Interviewer: The starting design is a nanobody with this sequence: QVQLVESGGGLVQAGGTLKLSCAASGSISSLLMIAWYRQAPGKQRELVASIFQGGSSVYADSVKGRFTISKDNAENTLYLRMNSLKPEDTAVYYCKALPLERRDLIQYWGQGTQVTVSS

Its target is the XRE-family helix-turn-helix domain of a DNA-binding transcriptional regulator from Microbacterium: MWSRLEAQQFGARVRQLRTQSDLTQEQLAQLVGLTQNHVQLLEAGRNSSKADGPASNPRMTTVYRIADAFGLTPHDLLPAGSATPEE

Folding the sequences together gives this model.
């Protein structure tokens, strides 16, 4: 299930890949066809700048664009939550 | 383990062209990223251009349209073609390899090659 935890884990993974690659948020945004603000929100696990706002819920096309840019698969980016046997 | 050796630097007049090479001791096809950085005297090292495992490239704004990054996986070599060189491009240019296994935080750097652009 996609929750705030999954959104934060996805965001932390994207931030990790970006910072390890020495990319600015703007450079990542240009690479994957997003705005810089959208990248900032995804990395924070948020859907808006409001601190108590809803968690991010990235579209699968966004996940695929990010994975393709790094030469990874969506599996390399997505948290394992919705695929766990406990579901 | 990846060892990186840069070559192709030198003195060139403004407007000139150079092609830098970075020879890797191991396969570059399995790296997350391989890239060129540069460091001018008294400045911090900066990313010039990078190429990712999937073939996507990123360029610093200061070099877009003038520099082209490419790699040859069969020869394990990274290239940087530098056109329309400016005095501001004067720096030591370094090759960097970032392995796919990110938990190790191991980055591999070359020794650098000097590029000097005169007026």
């Amino acid at each position: 299930m996609w929750s705030r935890l999954e959104a934060q884990q996805f965001g932390a993974r994207v931030r990790q890949l970006r910072t390890q690659s020495d990319l600015t948020q703007e450079q990542l945004a240009q690479l994957v066809g997003l705005t810089q603000n959208h990248v900032q929100l995804l990395e924070a696990g948020r859907n808006s700048s409001k601190a108590d706002g809803p968690a991010s819920n990235p579209r699968m096309t966004t996940v695929y664009r990010i994975a393709d840019a790094f030469g990874l698969t969506p599996h390399d980016l997505l948290p394992a939550g919705s695929a766990t046997p406990e579901e | 383990q990846v060892q990186l050796v840069e070559s192709g630097g030198g003195l060139v007049q403004a407007g000139g062209t150079l092609k830098l090479s970075c020879a890797a001791s191991g396969s570059i096809s399995s790296l997350l990223m391989i890239a060129w950085y540069r460091q001018a005297p008294g400045k911090q090292r900066e990313l010039v251009a990078s190429i990712f495992q999937g073939g996507s490239s990123v360029y610093a704004d200061s070099v877009k349209g003038r520099f082209t990054i490419s790699k040859d996986n069969a020869e394990n070599t990274l290239y940087l073609r530098m056109n329309s060189l400016k005095p501001e491009d004067t720096a030591v240019y370094y090759c960097k390899a970032l392995p796919l296994e990110r938990r190790d935080l191991i980055q591999y750097w070359g020794q650098g090659t000097q590029v000097t652009v005169s007026s």

How does the nanobody sit?

Designer: All structures and binding effects here, however believable, are computed rather than measured. Numbering runs sequentially along each chain, without an antibody scheme.

In CDR2, F52 rests against target S21, L23, L31 and F70, with S56 and V58 sharing that patch. CDR1 contributes L32 and M33, and CDR3 contributes L98. Target D22 takes a hydrogen bond from framework Y37 and a salt bridge from CDR3's K96. This design is our initial template.

Interviewer: Binder S56 lies against target L31 and A69. What does the substitution S56D do?

Designer: Predicted binding is greatly reduced. No reliable pose emerges, but a carboxylate is probably costly to bury against those nonpolar side chains.

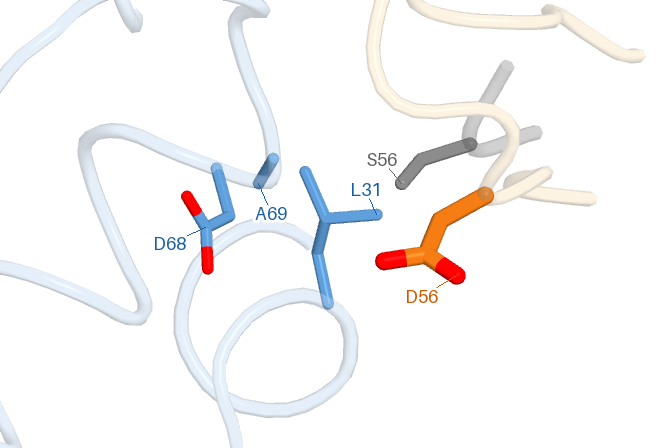
S56D is shown with the old side chain gray, the new one orange, and target L31, D68 and A69 blue. Dashes in these pictures mark polar contacts in a single prediction; the text goes by what most predictions agree on, which may be fewer bonds.

Interviewer: And S30R, at a CDR1 serine with no stable target contact?

Designer: Predicted binding is essentially unchanged. The arginine finds no lasting partner in this candidate either, and the template stays.

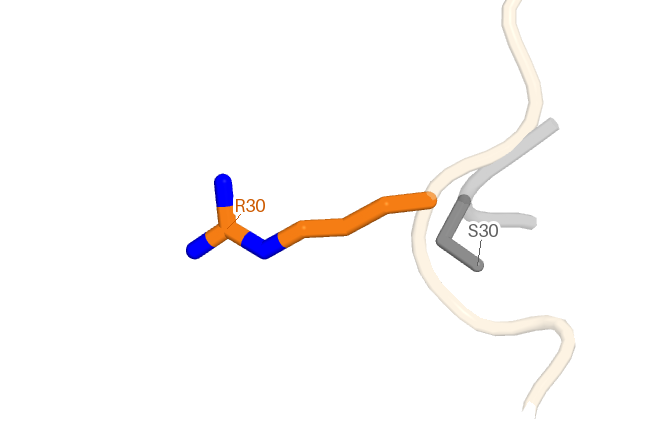
S30R appears with no target residue near enough to draw.

Interviewer: Y59 in CDR2 only grazes target Q27. What about Y59N?

Designer: It is predicted to be harmless, with no gain. Asparagine grazes the same residue, suggesting the ring adds little to the interface.

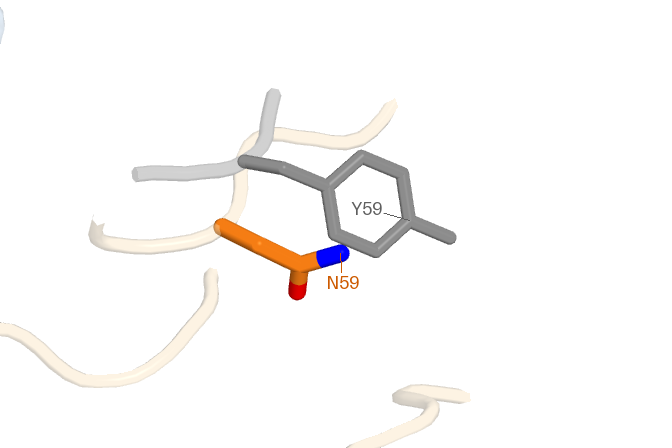
Y59N is shown with no target residue in drawing range.

Interviewer: V58A shortens a CDR2 residue touching target L23, Q27 and L31. How does it fare?

Designer: The candidate underperforms in silico. Its placement is uncertain, though alanine is probably too small to cover the two leucines.

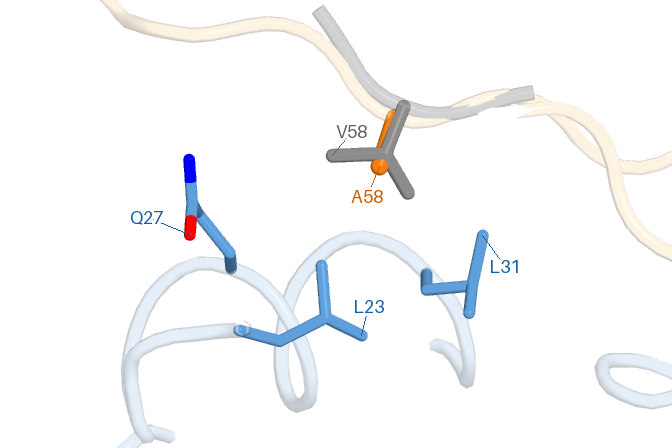
V58A is shown beside target L23, Q27 and L31.

Interviewer: What about F52M, replacing the ring among target S21, L23, L31 and F70?

Designer: It is predicted to bind more weakly, with no dependable pose. Methionine is hydrophobic too, but its flexible chain may fill this space less well than a broad, rigid ring.

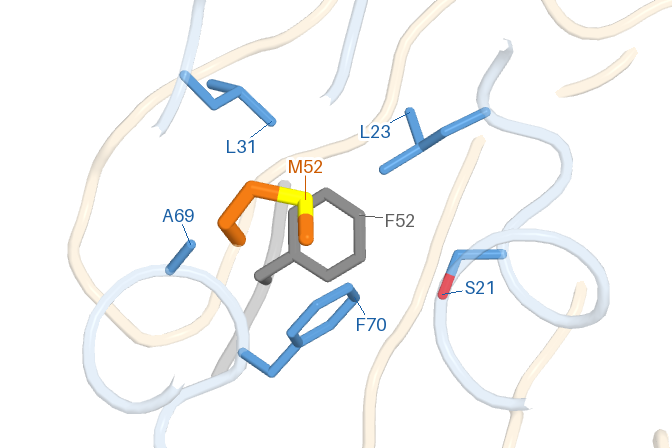
F52M is shown among target S21, L23, L31, A69 and F70.

Interviewer: G54 in CDR2 brushes target D68, F70 and G71. What happens with G54I?

Designer: Predicted binding is sharply reduced, and the complex becomes uncertain. A branched side chain may not fit, or the loop may need backbone angles that favor glycine.

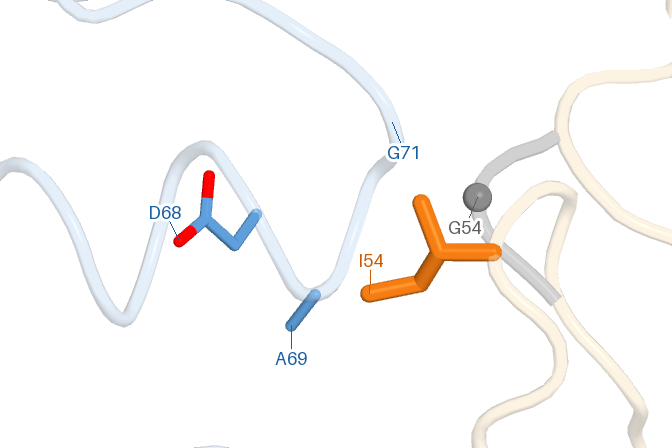
G54I appears near target D68, A69 and G71.

Interviewer: Suppose S30R, at the contact-free serine, accompanies S56D, beside target L31 and A69?

Designer: The pair is predicted to bind worse and cannot be placed reliably. Aspartate is the likely cause, given how each substitution behaves alone.

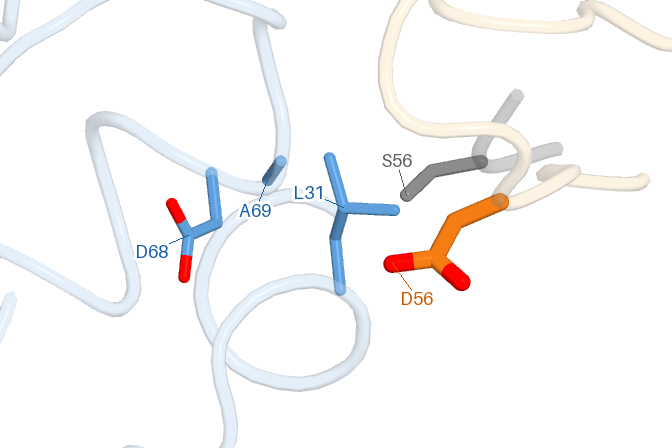
S56D is shown with target L31, D68 and A69.

Interviewer: In CDR3, L98 leans on target Q20. How does L98E do?

Designer: It is predicted to be very harmful. No convincing pose remains, but glutamate presumably trades nonpolar packing for a poorly compensated charge.

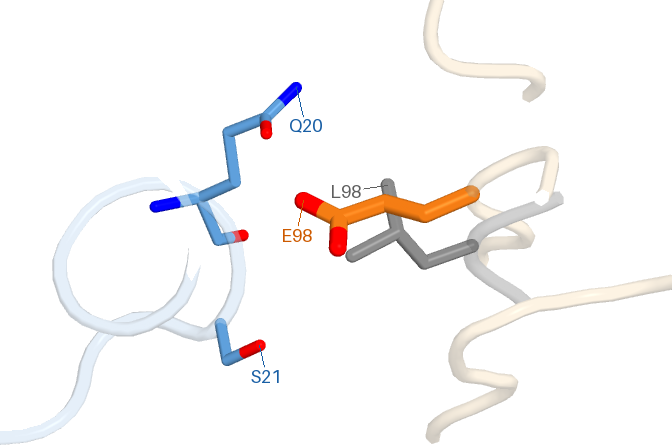
L98E appears beside target Q20 and S21.

Interviewer: And L98D, replacing that same leucine against target Q20?

Designer: This candidate is predicted to bind far worse than the template, again without a trustworthy pose. Both acid lengths fare badly, which points to charge or lost hydrophobic surface more than reach.

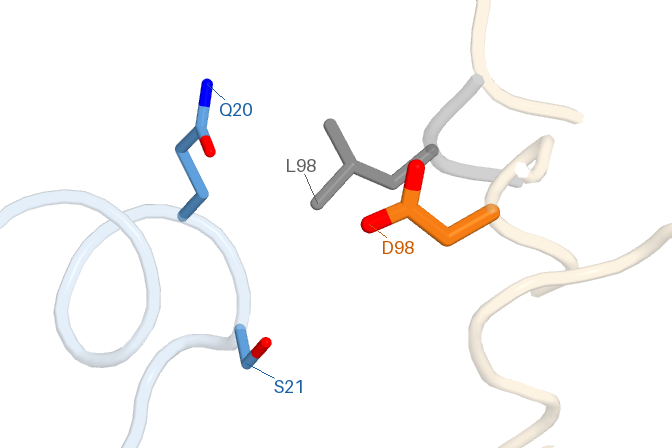
L98D appears beside target Q20 and S21.

Interviewer: D104N and L105F come together in CDR3, where D104 has no regular partner and L105 skims target Q20. What follows?

Designer: Predicted binding is about the same, so neither is kept. N104 remains unengaged, while F105 settles against target Q16, L17 and Q20. More contact does not necessarily mean a better design.

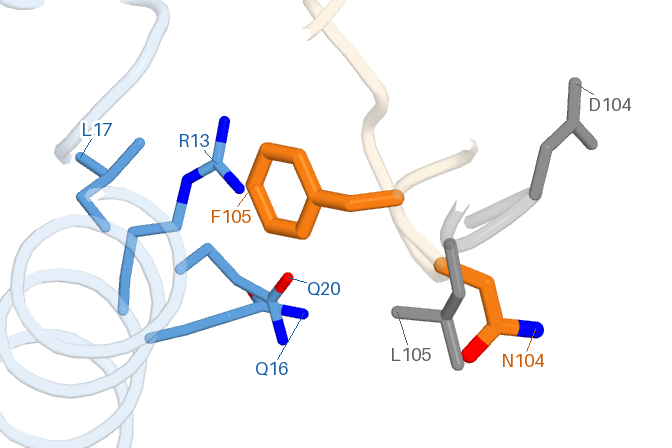
L105F and D104N are shown with target R13, Q16, L17 and Q20.

Interviewer: What about S30R with M33L? In CDR1, S30 is unengaged and M33 touches target S21.

Designer: The combination underperforms in silico, leaving the pose unclear. Since S30R alone is neutral, suspicion falls on leucine, whose branching may fit less well than slender methionine.

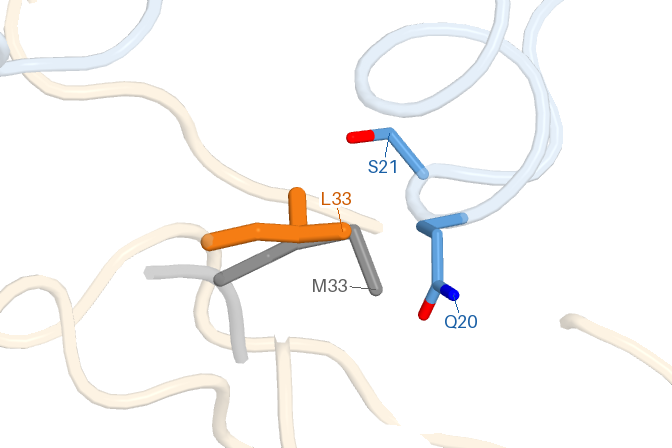
M33L is shown near target Q20 and S21.

Interviewer: S50 in CDR2 just reaches target L23. What does S50Y do?

Designer: The candidate is predicted to bind much more weakly. With no reliable structure, I can only infer that tyrosine crowds a space suited to something small.

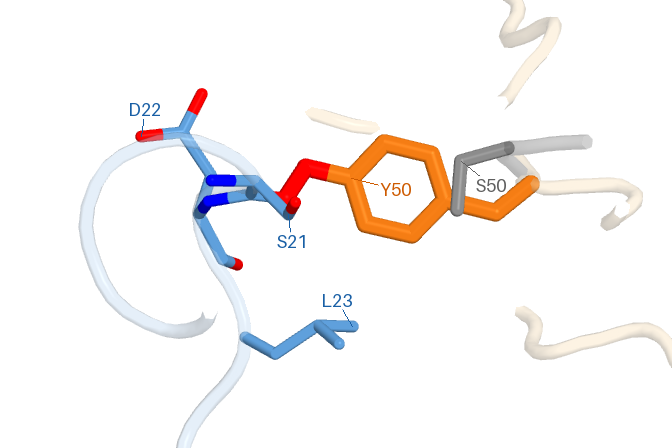
S50Y appears with target S21, D22 and L23.

Interviewer: And S30R with D104N, where neither original residue holds a target contact?

Designer: Predicted binding is improved, and this becomes the template. R30 forms a salt bridge with target D76, while N104 stays unengaged. Binder G54 gains a backbone-to-backbone hydrogen bond with target A69, binder L100 meets target D76, and binder R103 hydrogen-bonds to the backbone of target H75. Binder Q53 loses its hydrogen bond to the backbone of target G71.

The credit belongs to the pair, since S30R alone is neutral, as is D104N alongside L105F. Together they make the binder more positive, which may help it settle near that acidic residue.

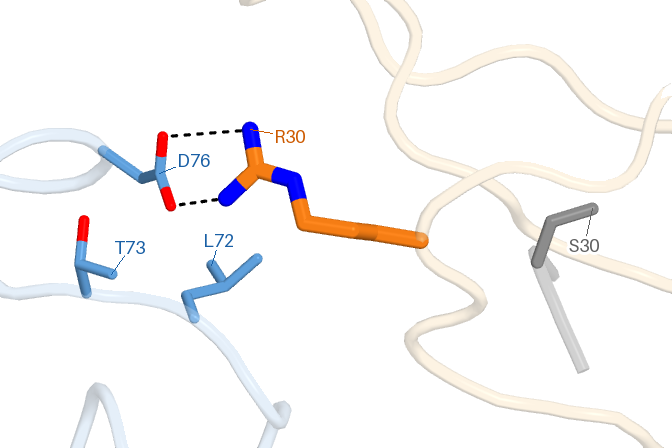
S30R is shown with target L72, T73 and D76.

Interviewer: L100 in CDR3 now lies against target L72 and D76. What about L100P?

Designer: That is predicted to be harmful. Proline loses those contacts and the pose shifts. Binder E101 gains a salt bridge with target R13, but the binder's R30 salt bridge and G54 hydrogen bond disappear, as does a backbone hydrogen bond from binder R103 to target R13. Proline probably reshapes the loop as well as removing packing.

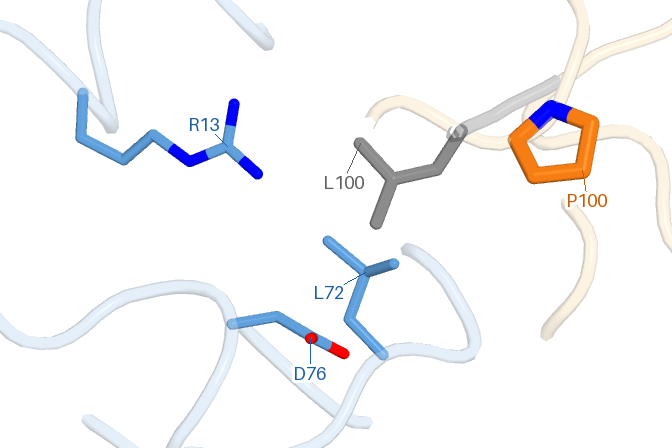
L100P appears with target R13, L72 and D76.

Interviewer: L32 in CDR1 contacts target F70 and L72. How does L32I compare?

Designer: It outperforms the template in silico and is carried forward. Isoleucine touches the same residues, so the contacts do not explain the gain. Its branching may simply fit this hydrophobic patch better.

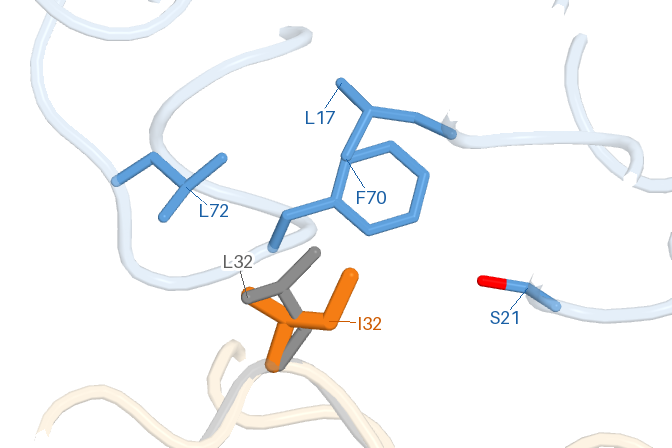
L32I is shown among target L17, S21, F70 and L72.

Interviewer: In this template, binder L105 rests on target Q16, L17 and Q20. What does L105F do alone?

Designer: Predicted binding is effectively unchanged, so leucine stays. The ring keeps those partners and adds target R13, while binder I32 reaches target L17 and binder R103 lies against target R13. Leucine apparently covers this surface well enough.

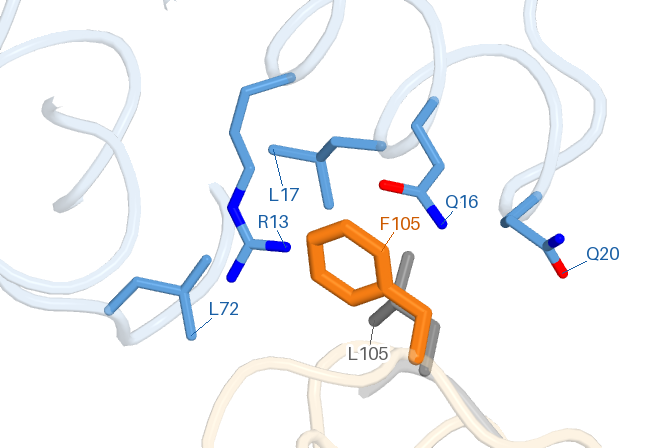
L105F is shown with target R13, Q16, L17, Q20 and L72.

Interviewer: The binder's own L31, in CDR1, lightly touches target F70. What about L31R?

Designer: The candidate is predicted to bind worse. Arginine makes the same glancing contact, so the interface offers no clear explanation. Leucine might help support the loop's shape.

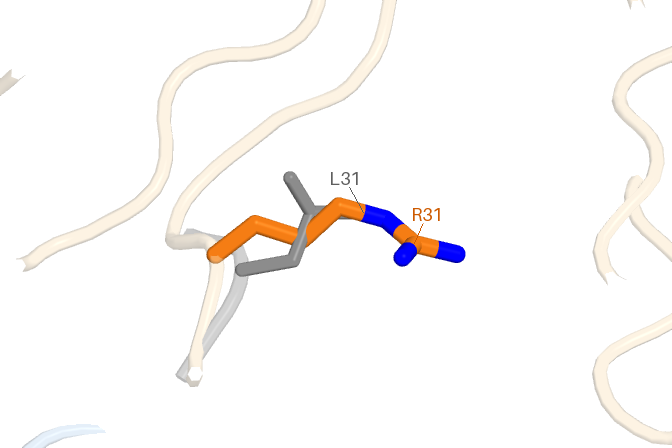
Binder L31R appears with no target residue close enough to draw.

Interviewer: P99 in CDR3 has no persistent target contact. What happens with P99L?

Designer: It is predicted to bind more tightly and becomes the template. Leucine has no persistent contact either, so the effect is probably indirect. Removing proline's constraint may let neighboring binder L98 and L100 sit more comfortably.

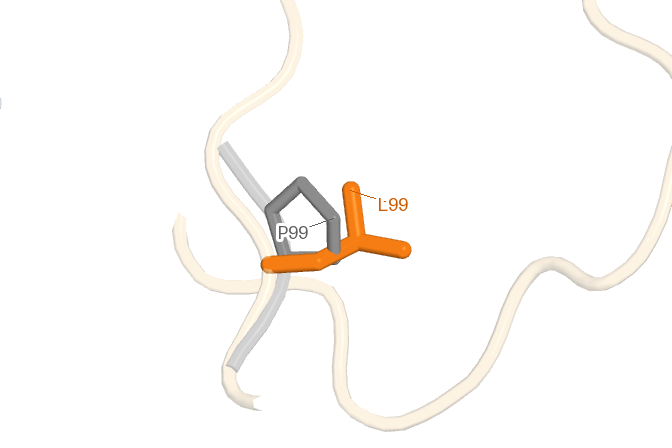
P99L is shown with no target residue in drawing range.

Interviewer: With L99 in place, binder L105 still touches target Q16, L17 and Q20. How does L105F fare here?

Designer: It is predicted to be harmless but no help, and is not kept. The ring meets target R13, Q16 and L17 but leaves Q20, and binder V58 loses its contact with target L23. The gains and losses may cancel.

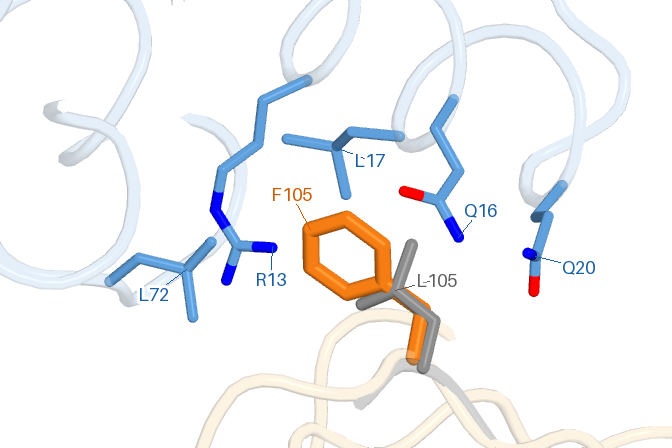
L105F appears beside target R13, Q16, L17, Q20 and L72.

Interviewer: Which design comes out best overall?

Designer: The one carrying S30R, L32I, P99L and D104N. It is predicted to bind far better than the starting design, with a confidently modelled interface. Its sequence is: QVQLVESGGGLVQAGGTLKLSCAASGSISRLIMIAWYRQAPGKQRELVASIFQGGSSVYADSVKGRFTISKDNAENTLYLRMNSLKPEDTAVYYCKALLLERRNLIQYWGQGTQVTVSS

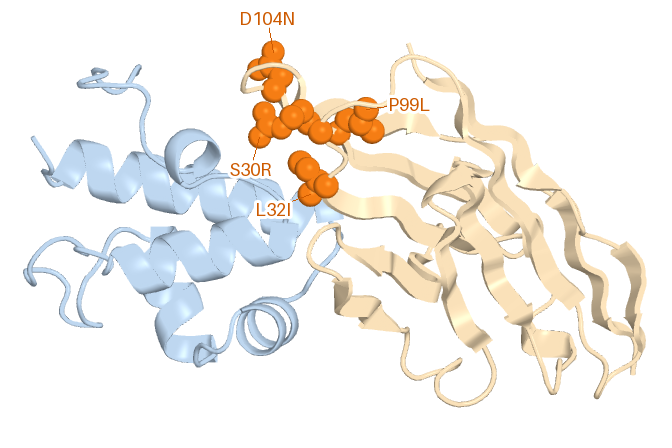
The final complex is shown with the target pale blue, the binder pale orange, and side chains differing from the start as orange spheres.

Interviewer: What does this target want from a binder?

Designer: The predictions favor well-fitted nonpolar side chains over its hydrophobic surface. On the binder, that means aromatic F52 against target L23, L31 and F70, valine at 58 against target L23, and isoleucine at 32 against target L17, F70 and L72. They also favor leucine at 98 against target Q20, leucine at 100 against target L72 and D76, and probably methionine at 33. Binder position 105 accepts leucine or phenylalanine.

Around that packing, the favored design meets target D22 with Y37 and K96, and target D76 with R30, whose predicted benefit appears together with N104. Binder G54 hydrogen-bonds to the backbone of target A69, and binder R103 to the backbones of target H75 and L78.

Within the binder, the predictions argue against acids at 56 and 98, bulk at 50 and 54, alanine at 58, methionine at 52, arginine at 31, and proline at 99 or 100.